Side-chain edits in an antibody Fv against a Tistrella mobilis DUF6916 protein

An arginine on one of the target's strands stood out at this site, meeting an aromatic ring and two acidic side chains from the antibody's heavy chain. The target was a DUF6916 family protein from Tistrella mobilis, possibly just one domain of it. Nothing was tested at the bench: all structures and effects on binding were computed.

Target sequence: MQPDTRTFAIPSASDFESALGTTFVVPGETPDAPIEILTLRRVERRKPSPPAFAEHFSLILRGSRTDVSIDPQMVLLEHETLGVLHLFMSPFGLTPEGLVRYQIVFA

Starting Fv: VH: EVKLQESGGGLVQPGGSLKLSCATSGFTFSDYFMYWVRQTPEKRLEWVAYISTEGSATYYPDTVKGRFTISRDNAKNTLYLQMSRLKSEDTAMYYCAREDDYSPLDYWGQGTTVTVSS VL: DIVLTQSPSSLSASLGDTITITCHASQNVYDLLSWYQQKPGNIPKLLIYKASSLLTGVPSRFSGSGSGTGFTLTISSLQPEDIATYYCQQQYRRHHTFGGGTKLEIK

Predicted starting complex, target first:
């Protein structure tokens, strides 16, 4: 039996790269009505500033709704293999079709 | 205008190898996830592989994992499928397709036929 | 993998009829389900994405509905050019599976 480390550790950039193209559910007030379903589109790695011990990367996620934009805040994200994450997420633009693009920055 | 064109299909014996290409134009290729989908003689549609925008993530169903390799050259706007150890059940029309940001496979190529028979 | 079961496998109807085709998912796929049309001798063509959104240029007599595990494609005022096989596909899980297809013929 493996310990469940998903609830206590932040995934690495490599962990997120393995999840490209997969969905993250932002739960709503009821289990059958999520606020959003986000698709992980990019993992952008940046060079770390000194001290160079922490990874510096961003996640770019695309929403699925044109009628919802989630304000900058901590959000719960449910994922099939990465488990439940609680991360600061902010909108930063729209697709041509009007879907919201979101960013999560790991410094 | 979005265009996708597959090539490289043909007749091959079991155990053989073949490399398919998909030339694309009319869109920013590097912004899109790309797919290979095949249609069997029984008309079933089967996902074969997909690849992320920069090629850092690739995925395969168990039926082809270890035998097929998807790749892309973003400088040439070209998608590839290297097929090895081909079996008769790999006989199909092979399509490349792109995934739109909000809709799945909105544009498909015309397909290239792969026939595996002795 | 998520299994999509389409019903019926084939269907014969008269011009002007309204018909429905169903797609059942073995797991919740939310609204991340698409419908494709493949006319005889042609390549597959996307009709509907996100369960109910019509792609630009698709006639309004086509409609989609459903969420979770149950989905329907409805074609009203059936026309001769609607002779085709119709496929559903889910894109919630990375193994983007297709339904087995529904062949539509017109009497």
């Amino acid at each position: 039996m493996q310990p469940d480390t998903r609830t206590f550790a932040i995934p690495s950039a490599s962990d997120f790269e393995s999840a490209l193209g997969t969905t993250f559910v932002v739960p709503g007030e009821t289990p059958d009505a999520p606020i959003e379903i986000l698709t992980l589109r990019r993992v952008e790695r940046r060079k770390p500033s000194p001290p160079a011990f922490a990874e510096h990367f961003s996640l770019i996620l695309r929403g699925s709704r044109t009628d919802v934009s989630i304000d900058p805040q901590m959000v719960l994200l449910e994922h099939e293999t990465l488990g439940v994450l609680h991360l600061f997420m902010s909108p930063f633009g729209l697709t041509p079709e009007g879907l919201v693009r979101y960013q999560i920055v790991f410094a | 205008e979005v265009k996708l064109q597959e090539s490289g299909g043909g007749l091959v014996q079991p155990g053989g190898s073949l490399k398919l290409s998909c030339a694309t134009s009319g869109f920013t290729f590097s912004d899109y996830f790309m797919y290979w989908v095949r249609q069997t003689p029984e008309k079933r549609l089967e996902w074969v592989a997909y690849i992320s925008t920069e090629g850092s993530a690739t995925y395969y169903p168990d039926t082809v994992k270890g035998r097929f390799t998807i790749s892309r050259d973003n400088a040439k706007n070209t998608l590839y499928l290297q097929m090895s150890r081909l079996k008769s059940e790999d006989t199909a029309m092979y399509y490349c397709a792109r995934e739109d940001d909000y809709s799945p496979l909105d544009y498909w190529g015309q397909g290239t036929t792969v026939t595996v028979s002795s | 993998d998520i299994v999509l079961t389409q019903s019926p496998s084939s269907l014969s109807a008269s011009l002007g009829d309204t018909i429905t085709i169903t797609c059942h998912a073995s797991q919740n796929v939310y609204d991340l389900l698409s419908w494709y049309q493949q006319k005889p001798g042609n390549i597959p063509k996307l009709l509907i994405y996100k369960a109910s959104s019509l792609l630009t240029g698709v006639p309004s007599r086509f409609s989609g509905s459903g969420s979770g595990t149950g989905f329907t494609l409805t074609i009203s005022s059936l026309q001769p050019e609607d002779i085709a096989t119709y496929y559903c596909q889910q894109q919630y899980r990375r193994h983007h599976t297709f339904g087995g297809g529904t062949k539509l013929e017109i009497k």

HC and LC mark the binder's heavy and light chains, each numbered sequentially rather than by an antibody scheme. Every mutant was made from, and compared with, the template, meaning the best design up to then.

Mutant 1. The edits were HC p.Pro104Thr in CDR-H3 and LC p.Arg94Pro in CDR-L3. HC Pro104 had no steady target contact, while LC Arg94 hydrogen-bonded to the backbone of target Ser18 and lay against Thr22. The pair was predicted to favour the interaction, and this became the template. HC Thr104 stayed clear of the target, and LC Pro94 rested on target Gly21 and Thr22. HC Asp100 lost an unfavourable approach to target Glu97, though HC Asp101 gave up salt bridges to target Arg41 and Arg101. Less repulsion or a stiffer CDR-L3 may have helped, but neither edit could be credited alone.

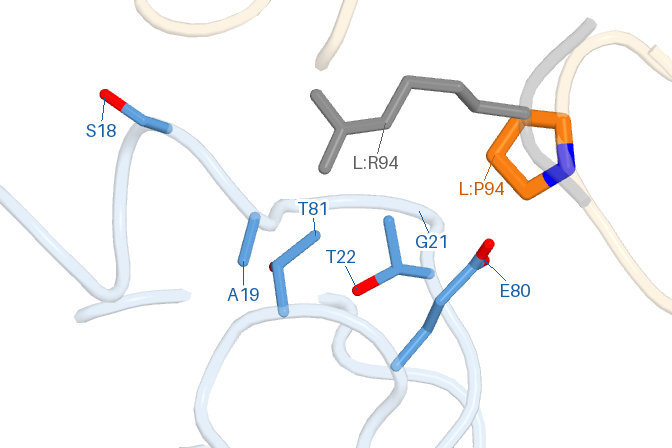
LC p.Arg94Pro near target Ser18, Gly21 and Thr22, with the old side chain gray, the new one orange and target residues blue. Here and below, any dashes link polar atoms that lie close in one sampled model; the discussion ignores those that don't recur across predictions.

Mutant 2. HC p.Asp31Ser changed a CDR-H1 residue that only grazed target Arg41. On this prediction, binding was much weaker. The complex could no longer be modelled with confidence. So faint a contact hardly explained the drop, although an acid can attract a nearby arginine without touching it closely.

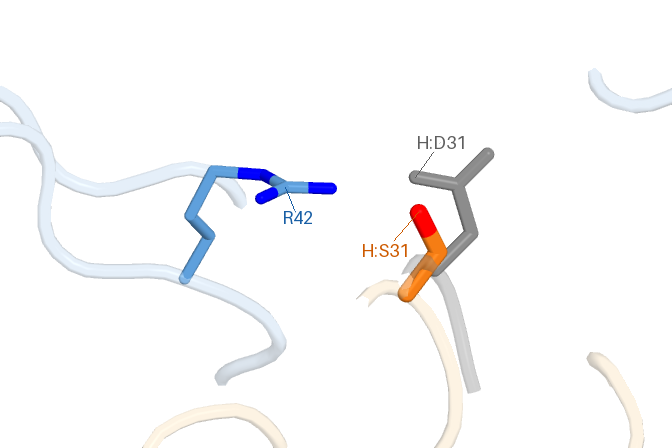
HC p.Asp31Ser beside target Arg42.

Mutant 3. LC p.Lys50Gly removed a CDR-L2 side chain that hydrogen-bonded to the backbone of target Ser64. Predicted affinity stayed about level with the template, which was retained. The glycine made no steady contact, and HC Asp101 came off target Thr95. In this background the lysine's bond seemed to add little, perhaps because water competes well for such bonds.

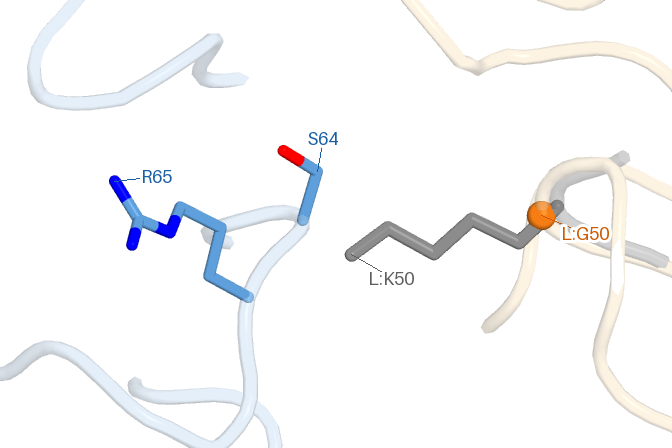
LC p.Lys50Gly with target Ser64 and Arg65.

Mutant 4. LC p.Tyr92Phe took the hydroxyl off a CDR-L3 ring that sat against target Ile37, at a position whose backbone hydrogen-bonded to target Thr23. The edit greatly boosted predicted affinity and was carried forward. LC Phe92 kept both contacts and added target Val25. Valine and isoleucine side chains offer a hydroxyl no partner, so a wholly nonpolar ring probably settled onto them more easily.

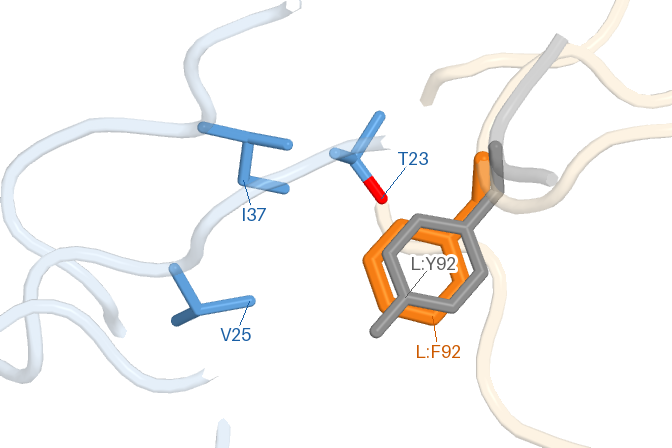
LC p.Tyr92Phe with target Thr23, Val25 and Ile37.

Mutant 5. HC p.Ser103Leu replaced a small CDR-H3 residue that hydrogen-bonded to target Arg62. Modelled binding was severely impaired. The leucine leaned on target Thr39 instead, while HC Asp101 lost its backbone bond to target Arg62 and LC Phe92 left target Ile37. A bulky group unable to hydrogen-bond had likely disturbed both the polar contacts and the neighbouring nonpolar patch.

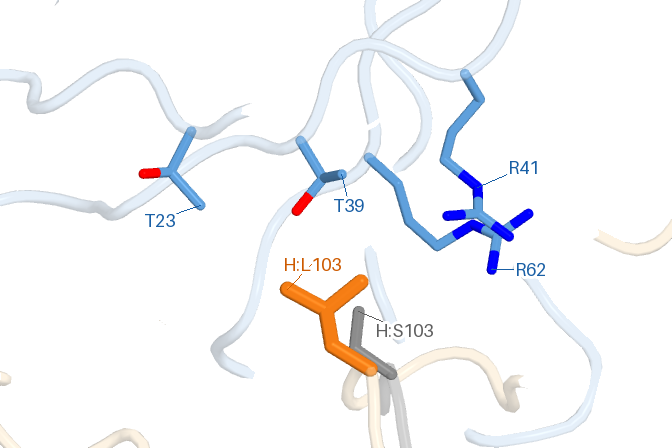
HC p.Ser103Leu among target Thr23, Thr39, Arg41 and Arg62.

Mutant 6. HC p.Phe33Ser in CDR-H1 came with HC p.Ala57Tyr in CDR-H2. The phenylalanine covered target Leu20, Gly21 and Arg41, and the alanine also touched Leu20. The computed consequence was drastically weakened binding. No reliable pose emerged. Serine may have left a gap, or tyrosine may have crowded the leucine, and the two effects could not be separated.

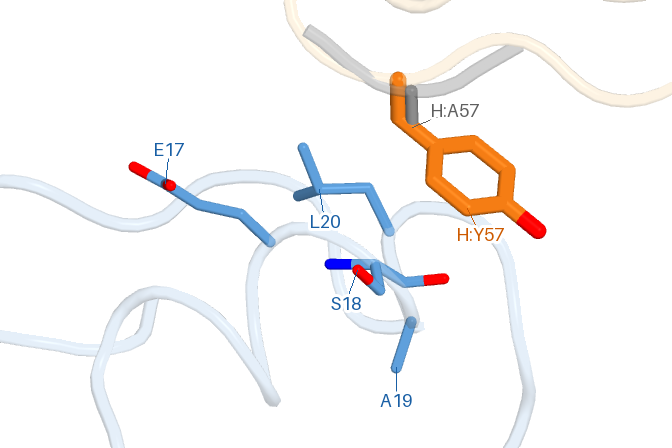
HC p.Ala57Tyr laid onto the template's pose, near target Glu17, Ser18, Ala19 and Leu20.

Mutant 7. HC p.Phe33Trp enlarged the ring over target Leu20, Gly21 and Arg41, and HC p.Asp100Glu lengthened a CDR-H3 acid that brushed target Arg62. In the model, the interaction was strongly disfavoured. Tryptophan kept all three contacts and bonded to the backbone of target Arg41, while the glutamate remained marginal. HC Asp101 gained a hydrogen bond to target Thr95 but stopped packing against Arg62, and HC Ser52 left target Leu20. The larger ring may have displaced its neighbours, though the glutamate could have shared the blame.

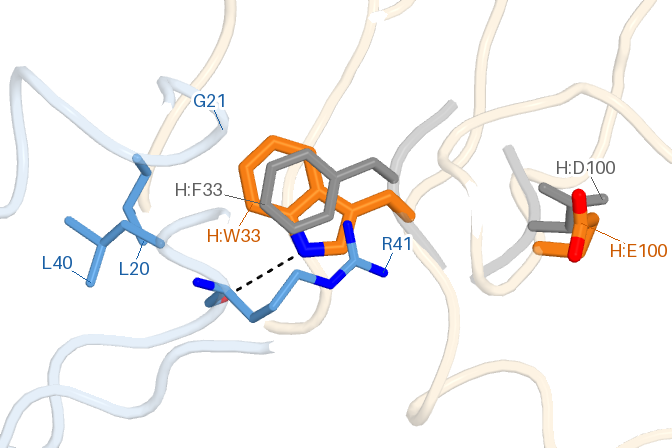
HC p.Phe33Trp and HC p.Asp100Glu, with target Leu20, Gly21, Leu40 and Arg41.

Mutant 8. LC p.Lys50Gly was tried again, now on the template carrying LC Phe92, where the lysine still bonded to the backbone of target Ser64. This time the prediction was weaker binding. Glycine again made no steady contact, and HC Asp101 lost its packing against target Arg62 and Glu97. The lysine's value apparently depended on the background, possibly through how CDR-H3 sat.

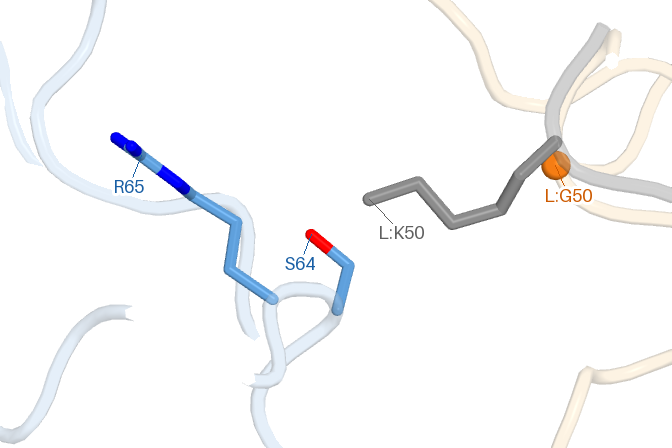
LC p.Lys50Gly next to target Ser64 and Arg65.

Mutant 9. HC p.Phe33Asn was combined with LC p.Arg93Lys. The HC ring lay on target Leu20, Gly21 and Arg41, and the CDR-L3 arginine lay against target Glu80 in a salt bridge. Predicted affinity sank far below the template's. The binder could not be placed confidently. Asparagine was probably a poor substitute for a broad nonpolar face, but lysine, despite keeping the charge, might also have paired less well with the glutamate.

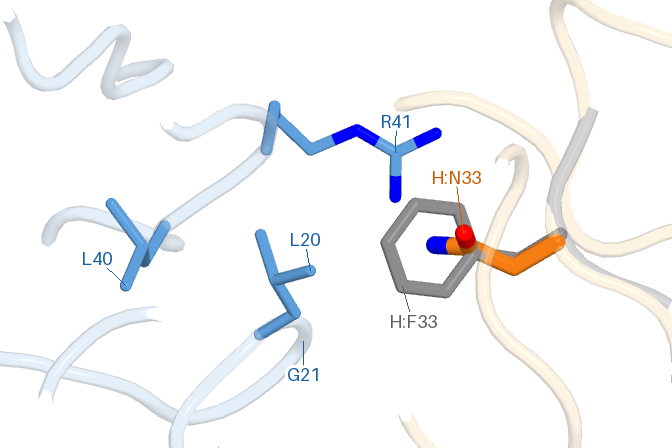
HC p.Phe33Asn laid onto the template's pose, by target Leu20, Gly21, Leu40 and Arg41.

Mutant 10. HC p.Phe33Glu, on its own, put an acid in place of the ring contacting target Leu20, Gly21 and Arg41. It badly compromised computed affinity. Again there was no trustworthy pose. Any attraction to the arginine was presumably outweighed by losing the ring and putting a charge against leucine and glycine.

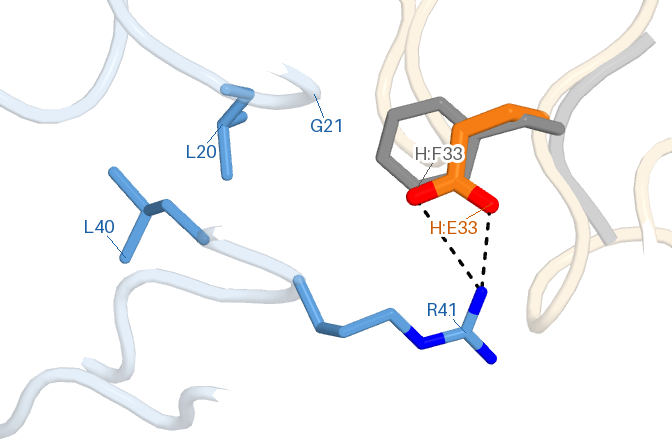
HC p.Phe33Glu with target Leu20, Gly21, Leu40 and Arg41.

Mutant 11. HC p.Asp31Phe swapped the aspartate at the fringe of target Arg41 for an aromatic residue. Predicted binding was heavily impaired. The phenylalanine found no steady partner on the target. With serine also faring poorly here, the aspartate's charge or its effect on CDR-H1 shape may have mattered, though the contacts did not settle it.

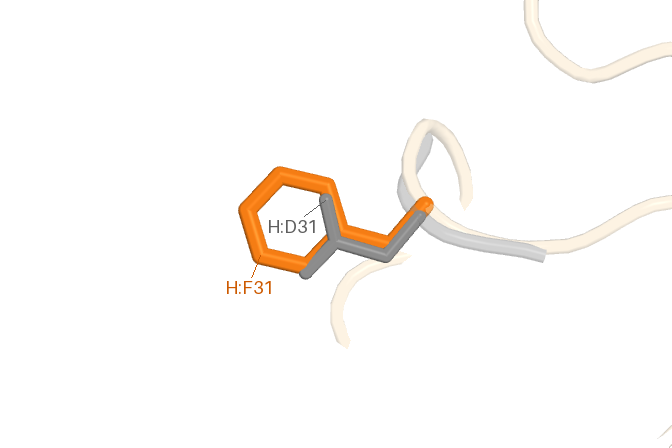
HC p.Asp31Phe, with no target residue close enough to draw.

Mutant 12. LC p.His95Pro changed a CDR-L3 residue that had no steady contact with the target. The modelled consequence was strengthened binding, and this became the template. The proline made no steady contact either, but HC Tyr59 gained packing on target Thr22 while HC Asp101 lost packing on target Arg62. The benefit was probably indirect, with consecutive prolines restricting the loop to a suitable shape.

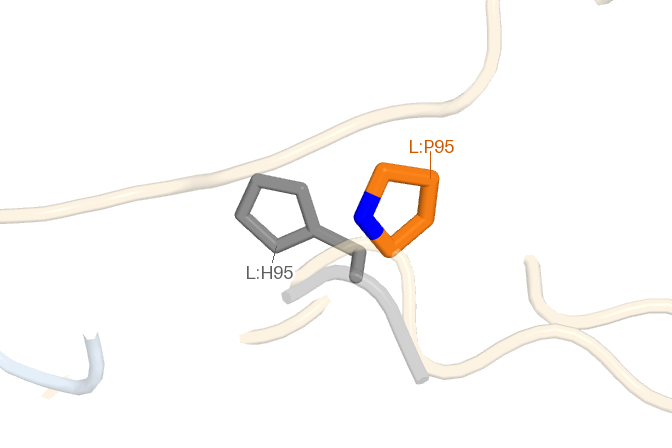
LC p.His95Pro, with no target residue near enough to show.

Mutant 13. HC p.Phe33Met put a flexible nonpolar chain where the ring met target Leu20, Gly21 and Arg41. The interaction was predicted to be strongly disfavoured. Methionine reached the same three residues, and LC Pro94 picked up target Gly21, but HC Ala57 lost target Leu20. Hydrophobicity alone seemed insufficient: a flat, rigid ring may have fitted better over the glycine and alongside the arginine.

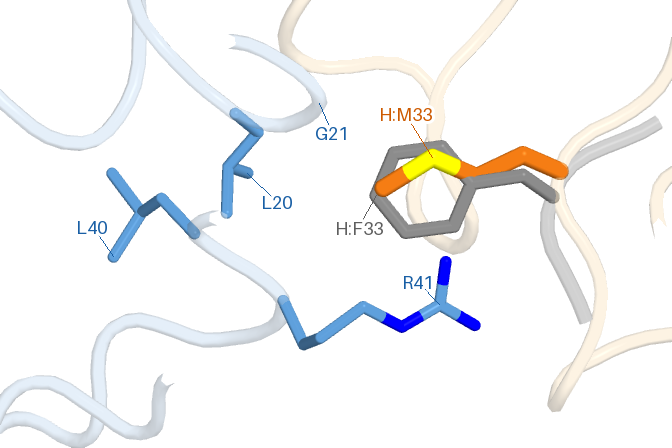
HC p.Phe33Met against target Leu20, Gly21, Leu40 and Arg41.

Mutant 14. HC p.Ser52Thr and HC p.Tyr59Gln both fell in CDR-H2. The serine touched target Leu20, while the tyrosine bonded to the backbones of target Ser18 and Leu20 and lay against Leu20 and Thr22. On this prediction, the pair made binding weaker. Threonine kept its contact, but glutamine only skimmed the tyrosine's partners. HC Tyr50 gained a bond to the backbone of target Leu20, and HC Phe33 slipped off that leucine. Losing the tyrosine's reach was the likelier cause, although it was not tested alone.

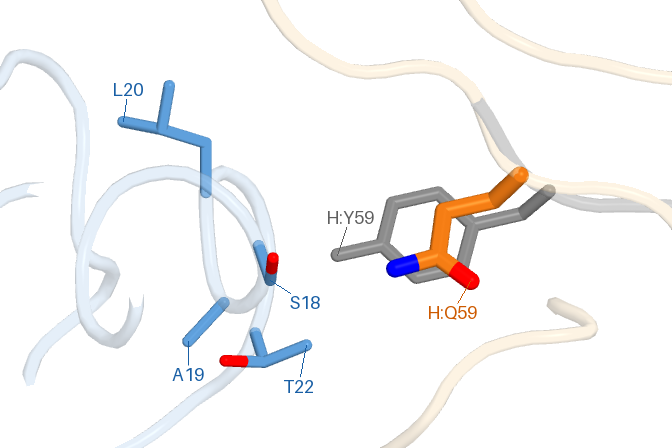
HC p.Tyr59Gln with target Ser18, Ala19, Leu20 and Thr22.

Mutant 15. HC p.Tyr102Phe was paired with LC p.Pro94Arg, a return to the starting residue. The CDR-H3 tyrosine rested on target Glu97 and Leu99, and the proline on target Thr22. Computed affinity stayed about level, so the template was unchanged. Both replacements kept those contacts, while HC Tyr50 bonded to the backbone of target Leu20 and HC Tyr59 left target Thr22. Unless the edits offset each other, neither the hydroxyl nor this proline was essential.

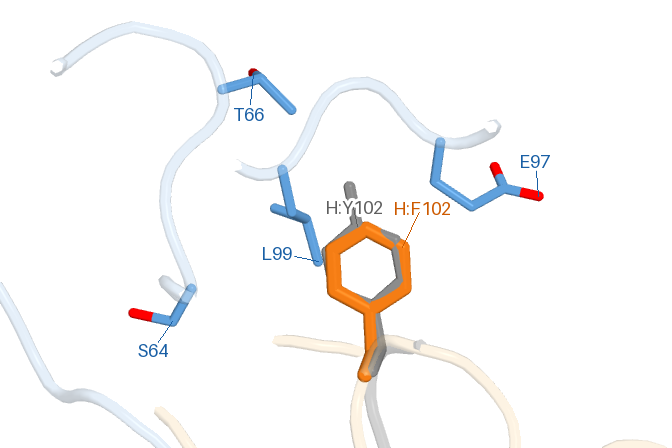
HC p.Tyr102Phe with target Ser64, Thr66, Glu97 and Leu99.

Mutant 16. HC p.Tyr102Pro came with LC p.Phe92His. The tyrosine lay on target Glu97 and Leu99, and the phenylalanine covered target Thr23, Val25 and Ile37, with a backbone bond to Thr23. Together the edits compromised predicted affinity. Histidine kept that bond and added another to target Thr23, but lost the nonpolar packing. Proline touched target Arg62, Glu97 and Leu99. HC Asp101 formed salt bridges to target Arg41 and Arg62 but left Thr95, and both its backbone bond and HC Ser103's bond to target Arg62 disappeared. The new polar contacts seemed not to repay the losses, though either edit could have been responsible.

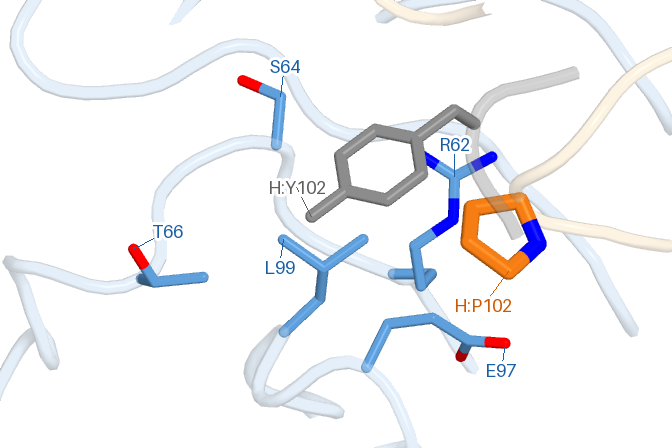
HC p.Tyr102Pro with target Arg62, Ser64, Thr66, Glu97 and Leu99.

The best design overall was mutant 12, carrying HC p.Pro104Thr and LC p.Tyr92Phe, p.Arg94Pro and p.His95Pro. It was predicted to bind far better than the start, with a confidently modelled interface.

Final Fv: VH: EVKLQESGGGLVQPGGSLKLSCATSGFTFSDYFMYWVRQTPEKRLEWVAYISTEGSATYYPDTVKGRFTISRDNAKNTLYLQMSRLKSEDTAMYYCAREDDYSTLDYWGQGTTVTVSS VL: DIVLTQSPSSLSASLGDTITITCHASQNVYDLLSWYQQKPGNIPKLLIYKASSLLTGVPSRFSGSGSGTGFTLTISSLQPEDIATYYCQQQFRPPHTFGGGTKLEIK

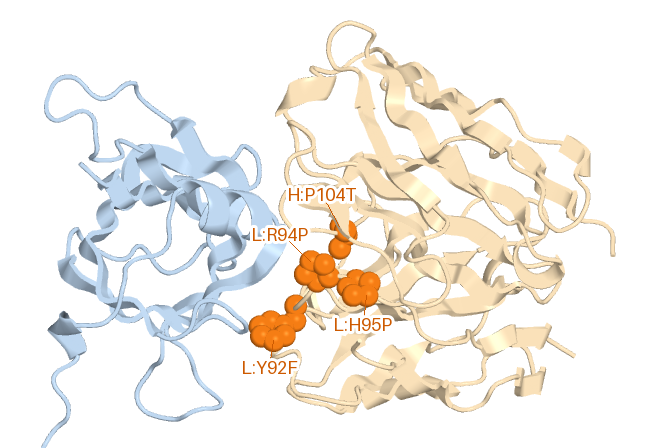
The final complex, with the target pale blue, the binder pale orange and the side chains that differ from the start as orange spheres.

For this target, the predictions favoured two well-fitted packing patches. Target Leu20, Gly21 and Arg41 were best served by phenylalanine at HC 33, with small HC Ser52 and Ala57 nearby and HC Tyr59 reaching the target backbone. Target Val25 and Ile37 preferred a nonpolar ring at LC 92, accompanied by LC Tyr30 and Leu32. Behind that patch, proline was favoured at LC 95.

Around these patches, the best model paired HC Glu99 with target Arg41 and LC Arg93 with target Glu80, and laid an aromatic HC 102 on target Glu97 and Leu99. The predictions also favoured keeping HC Asp31, LC Lys50, and a small hydrogen-bonding residue at HC 103, which held target Arg62 together with the HC Asp101 backbone. They argued against every tested replacement of HC Phe33 or Asp31, against leucine's bulk at HC 103, and against trading a close nonpolar fit for extra hydrogen bonds or salt bridges.